# Shaping a minibinder for a DUF2017 protein

A polar asparagine sits among the leucines of a binding site on the target, a DUF2017 domain-containing protein from Acidimicrobiia. A 77-residue minibinder meets this site with its second and third helices and adjoining loops. All structures and binding effects here come from computer prediction, not laboratory measurement.

Target sequence: MALFGSRSNPVARRRSDGSFDLVLAPELRETIGALLGELDELVAEGPGDPSLRRLAPPAYLDDADKDAEYQLLAGDELRSSRQQAIAAVQGSLAKDRLSEDDLWAWLQSLNALRLVVGTRLGIDDDHHEHDPDAEGPDAGLWSIYDFATWLQYSVLKALGG

Starting binder: MSLKERLEKELSKVYDEFYEEYKDNKPALTLVLINLIGAYKRLVKYADDKDFDIKGYAAYVRESLSILLHGDKKFEQ

This is the structural model for those sequences.
Amino acid sequence: MALFGSRSNPVARRRSDGSFDLVLAPELRETIGALLGELDELVAEGPGDPSLRRLAPPAYLDDADKDAEYQLLAGDELRSSRQQAIAAVQGSLAKDRLSEDDLWAWLQSLNALRLVVGTRLGIDDDHHEHDPDAEGPDAGLWSIYDFATWLQYSVLKALGG
Amino acid sequence: MSLKERLEKELSKVYDEFYEEYKDNKPALTLVLINLIGAYKRLVKYADDKDFDIKGYAAYVRESLSILLHGDKKFEQ
Repeated sequence: MALFGSRSNPVARRRSDGSFDLVLAPELRETIGALLGELDELVAEGPGDPSLRRLAPPAYLDDADKDAEYQLLAGDELRSSRQQAIAAVQGSLAKDRLSEDDLWAWLQSLNALRLVVGTRLGIDDDHHEHDPDAEGPDAGLWSIYDFATWLQYSVLKALGG
Repeated sequence: MSLKERLEKELSKVYDEFYEEYKDNKPALTLVLINLIGAYKRLVKYADDKDFDIKGYAAYVRESLSILLHGDKKFEQ
């Protein structure tokens, strides 16, 4: 059971020394690089975009001024950690061999991407169910969400294998 | 019960909820654990502030997990 996921994984395959072969196709590497670059730019513009709300959970639900102070003081650490993870993913895209720490950065970066896209899609309120035949303005966001989901689960399987 | 213990209790309730649904999906449960550990680490240094809404925070984390686990069914097994 444990071996089938590692050897057939289309994204990353564990080696005996604990490192991983990055086997993701070049055009898919370009795609995730572009998506994470867009995410990084969106986050750098500040917390005004509602789709970013899941990246910085509120700590003070009944006091917006106090929560804004919390987000200013504590949110900087979270933003910096996320930026470091995205940079690690970007740096890994040209490599043939990744460390386990590289794959953890992939998980963190994909987590953030999926939270932003999923929030834009309305997944969290069950008001927009995924329709495989959907052709509306959300079709591109669903494609991004599905791609990021496939990547994240592939990385999780590689780390578990 | 200390504030740290209350945080642990509330996040454990979130884990138990997802465990019942995803217990046969190891990657999904790993994703749940990663997010809960991260949420714990973010808030534990503020756990002594009685003004923090620990239950509201845990609910927000649960909503985030619902987004992360909502996906193509081919990735669940």

Every mutation is in the binder, and each candidate is built from and compared with the running best, initially the starting design.

## Candidate 1

Is R to M at position 42 better, worse or a tie? A predicted tie, so it is not kept. On helix 2, methionine retains arginine's contact with target L78 and adds A74, suggesting that this patch needs no charge.

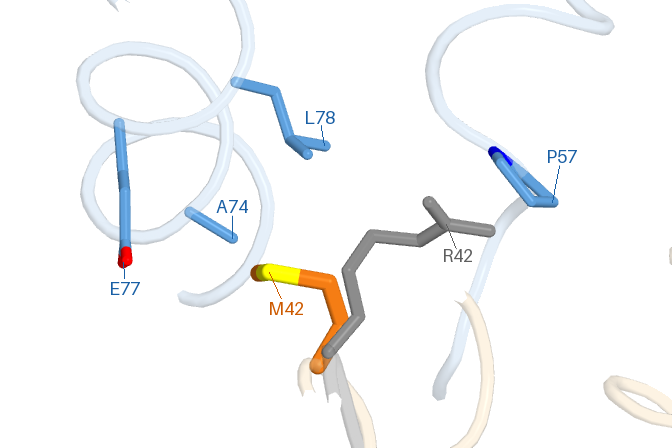
R to M at position 42, with the old side chain gray, the new one orange, and target A74, E77 and L78 blue. The close-ups each come from a single predicted structure, whose polar contacts are dashed; the discussion ignores those that don't recur across predictions.

## Candidate 2

Is P to W at position 27 neutral for binding? Yes, it is modelled as neutral, and proline stays. Both residues lie against target Y153, L156 and K157 from helix 2. The large tryptophan ring also reaches target G160, without evident benefit.

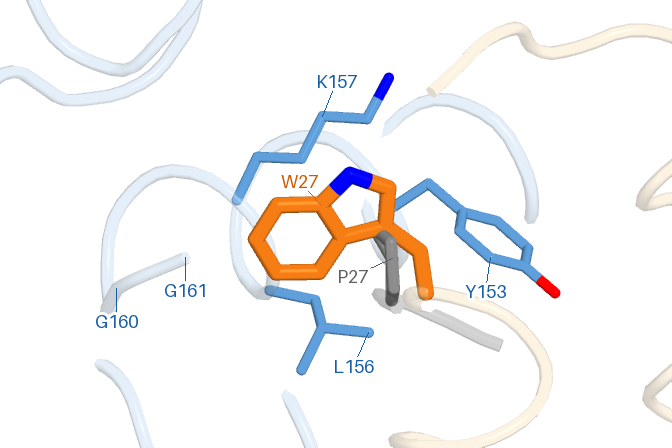
P to W at position 27, beside target Y153, L156, K157 and G160.

## Candidate 3

What do I to Q at position 34 and D to E at position 53 do to affinity? They sharply reduce predicted affinity, and both are dropped. On helix 2, glutamine sets a polar amide against target W104, where a hydrophobic side chain was. In the loop, glutamate keeps the backbone hydrogen bond to target A59 but approaches negatively charged target D62. Either mismatch could be responsible.

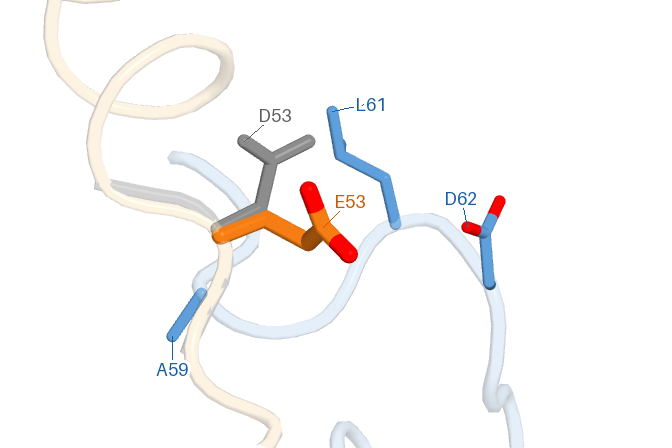
D to E at position 53, near target A59, L61 and D62.

## Candidate 4

Which tag fits S to K at position 66 with I to R at position 67: better, worse or tie? Far worse, by prediction, so neither stays. On helix 3, serine only grazes target I123, while isoleucine nestles against target residues including L115, G118 and I123. That largely nonpolar patch may reject arginine, but the candidate's placement is too uncertain to tell.

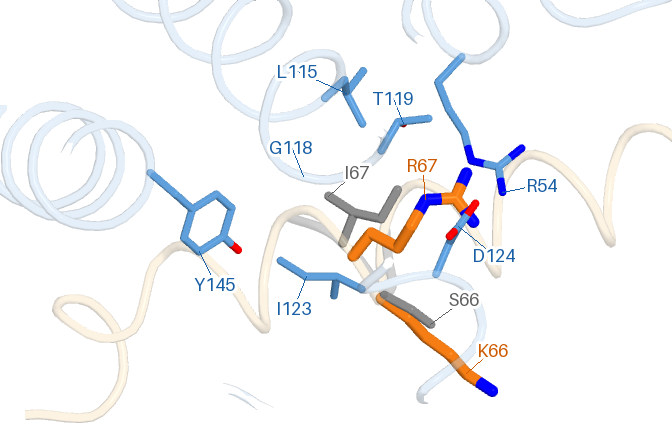
S to K at position 66 and I to R at position 67, overlaid on the earlier pose beside target L115, G118 and I123.

## Candidate 5

Are E to D at position 63 and S to D at position 66 neutral together? Yes, they are computed to be neutral, and the running best stands. The shorter binder D63 loses the salt bridge to target R54, while binder D66 stays at the margin of target I123. That bridge seems dispensable, although new contacts elsewhere may compensate.

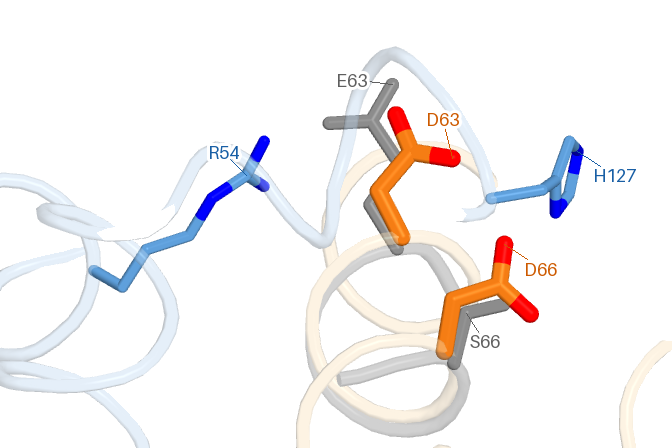
E to D at position 63 and S to D at position 66, with target R54 and H127.

## Candidate 6

What does L to H at position 31 do to affinity? It greatly lowers expected affinity, so leucine stays. From helix 2, leucine rests against target Q152 and L156, whereas the histidine candidate cannot be placed reliably. A polar ring probably suits this spot poorly.

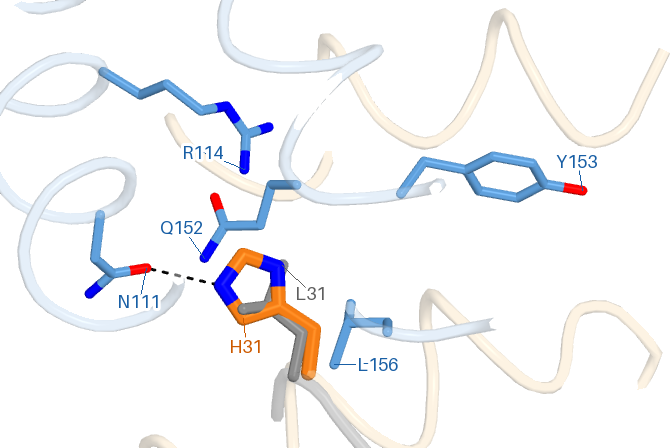
L to H at position 31, with target N111, Q152 and L156.

## Candidate 7

Is D to W at position 49 with F to L at position 75 better, worse or a tie? Better in the prediction, and both loop mutations enter the running best. Position 49 trades a hydrogen bond to target Y60 for broad packing across target Y60, E69, Y70 and L73. Binder L75 keeps target T149 and Y153 but loses W150. Tryptophan's wide face plausibly suits the tyrosines, though neither mutation is tested alone.

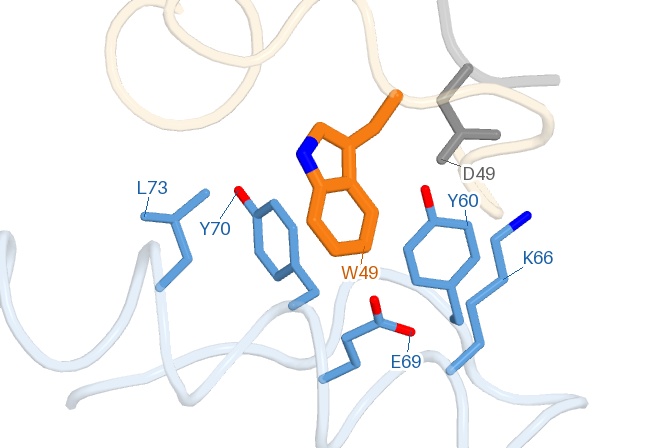
D to W at position 49, with the old binder overlaid on the new pose, beside target Y60, E69, Y70 and L73.

## Candidate 8

Are F to V at position 52 and R to K at position 62 neutral for binding? No, the pair is predicted to be beneficial, and both carry forward. In the loop, valine keeps target Y60 but gives up A59 and Y70, and binder L43 now meets target Y70. Position 62, on helix 3, has no lasting target contact either way. The smaller valine may let its neighbours settle, but the contacts do not establish a cause.

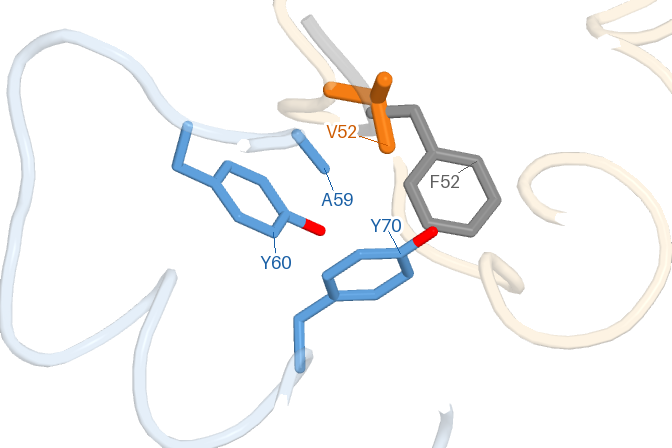
F to V at position 52, near target A59, Y60 and Y70.

## Candidate 9

How do L to H at position 31 and N to H at position 35 affect affinity? Modelled affinity falls steeply, and both are discarded. On helix 2, binder H31 abandons leucine's packing with target Q152, Y153 and L156 to hydrogen-bond with target N111, while position 35 loses its own bond to that residue. Candidate 6 suggests that the mutation at 31 could suffice to explain the loss.

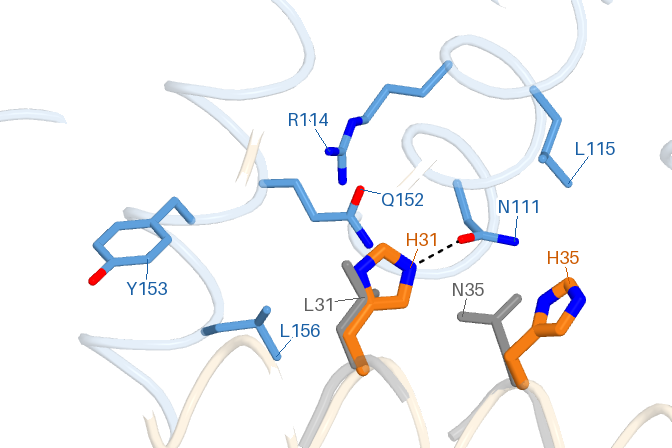
L to H at position 31 and N to H at position 35, with target N111, L115, Q152 and L156.

## Candidate 10

Does L to T at position 75 count as better, worse or a tie? A computed tie, so leucine remains. In the running best it touches target T149, W150 and Y153, while the smaller, more polar threonine finds no stable partner. This packing near the binder's tail apparently contributes little.

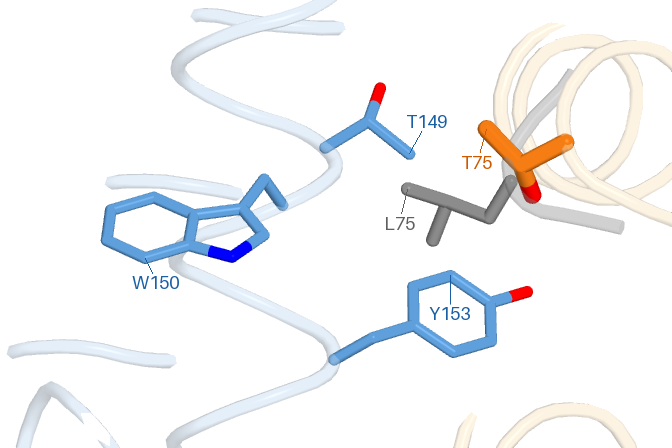
L to T at position 75, beside target T149, W150 and Y153.

## Candidate 11

Is P to V at position 27 with Y to S at position 60 a neutral change? Yes, predicted binding is about the same, and neither is adopted. Valine keeps proline's partners. On helix 3, serine loses tyrosine's hydrogen bonds to target R53 and R54 and only brushes P57 and P58. Binder V61 now meets target P57, perhaps compensating.

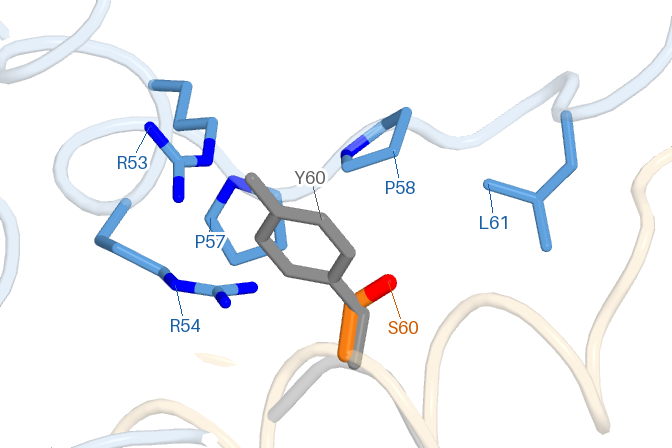
Y to S at position 60, with target R53, R54, P57 and P58.

## Candidate 12

What happens to affinity with Y to A at position 60 and G to N at position 71? Expected affinity hardly moves, and the running best holds. Alanine also sheds most of tyrosine's contacts, and binder N71, in the last loop, loses glycine's backbone hydrogen bond to target Y145. Again the binder's tyrosine looks replaceable.

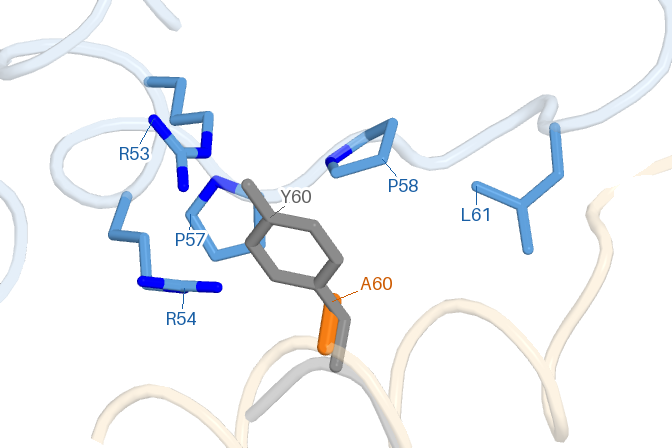
Y to A at position 60, with target R53, R54, P57 and P58.

## Candidate 13

Better, worse or tie for N to R at position 35 with K to E at position 74? Much worse in the model, so neither is kept. The long arginine bonds to the backbone of target R54, forfeiting asparagine's hydrogen bond to target N111. Reversing the charge at loop position 74 removes a salt bridge to target D146. That bridge also disappears in the ties of candidates 10 and 11, so position 35 is the likelier cause.

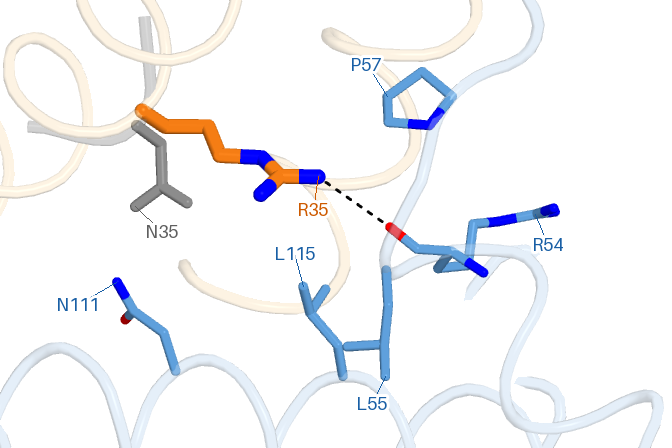
N to R at position 35, near target R54, N111 and L115.

## Candidate 14

Are Y to I at position 60 and L to F at position 68 neutral? No, they are predicted to be highly detrimental, and both are dropped. Isoleucine keeps target P57 and P58 but loses tyrosine's hydrogen bonds. Phenylalanine, on helix 3, retains target N111, R114 and L115, yet neighbouring binder I67 loses target L115. Since position 60 tolerates serine and alanine, crowding by phenylalanine is plausible, though unproven.

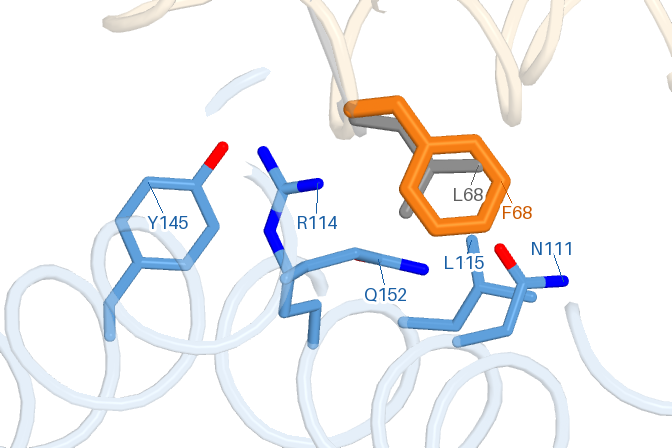
L to F at position 68, among target N111, R114 and L115.

## Candidate 15

What do E to D at position 5 and D to N at position 72 do to affinity? They leave computed affinity about level and are not retained. Position 5, on helix 1, has no regular target partner before or after. In the last loop, asparagine swaps aspartate's contact with target Y153 for a hydrogen bond to target R114, seemingly an even trade.

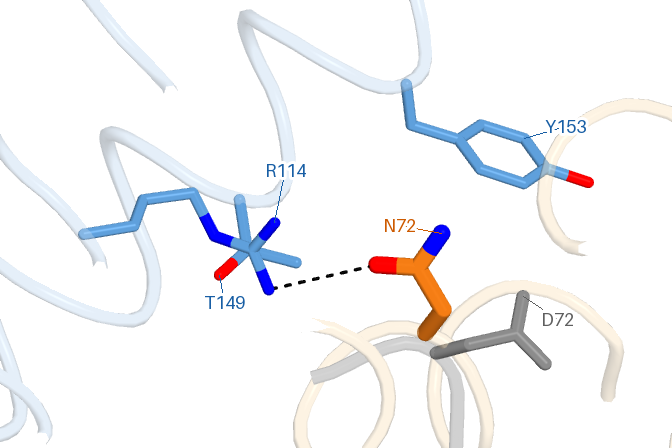
D to N at position 72, with target R114, T149 and Y153.

## Candidate 16

Is D to F at position 72 better, worse or a tie? It is predicted to be better and becomes the running best. Aspartate touches only target Y153, whereas phenylalanine spans T149, Y153 and L156. The backbone of binder H70 also gains hydrogen bonds to target R114 and Y145, while binder G71 loses its bond to the latter. Given the tie with asparagine, covering nonpolar surface probably matters more than removing the charge.

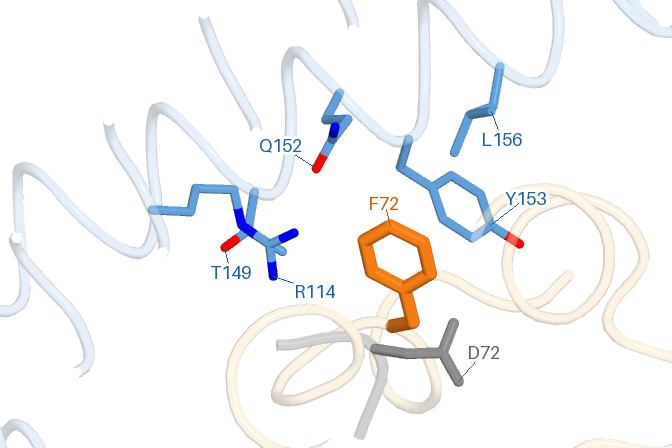
D to F at position 72, with target T149, Y153 and L156.

## The overall best

Candidate 16 is the overall best, predicted to be far better than the start. It carries D to W at position 49, F to V at 52, R to K at 62, D to F at 72 and F to L at 75.

Final binder: MSLKERLEKELSKVYDEFYEEYKDNKPALTLVLINLIGAYKRLVKYADWKDVDIKGYAAYVKESLSILLHGFKKLEQ

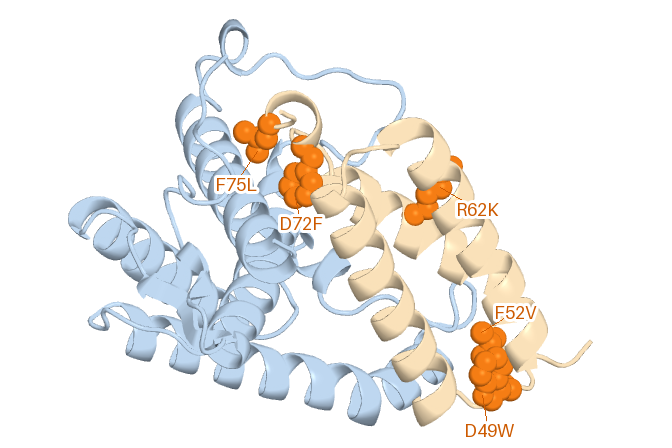
The final complex, with the target pale blue, the binder pale orange, and side chains that differ from the start as orange spheres.

## What this target wants

The predictions favor hydrophobic side chains at binder L31, I34, I67 and L68, facing the target surface that includes W104, L115, I123 and L156, with binder N35 offering a compact hydrogen-bonding partner to target N111. Of these, only position 31 is tested alone. They also favor an aromatic ring at binder position 72, against target Y153. Binder W49 and V52 each arrive in a favorable pair, though W49 shows no steady target contact in the final complex. Binder positions 27, 42, 60, 63 and 75 appear more forgiving.

The predictions disfavor histidine at binder position 31. Paired mutations also counsel caution over a polar residue at 34, arginine at 35 or 67, extra bulk at 68, and a longer acidic side chain at 53, near target D62.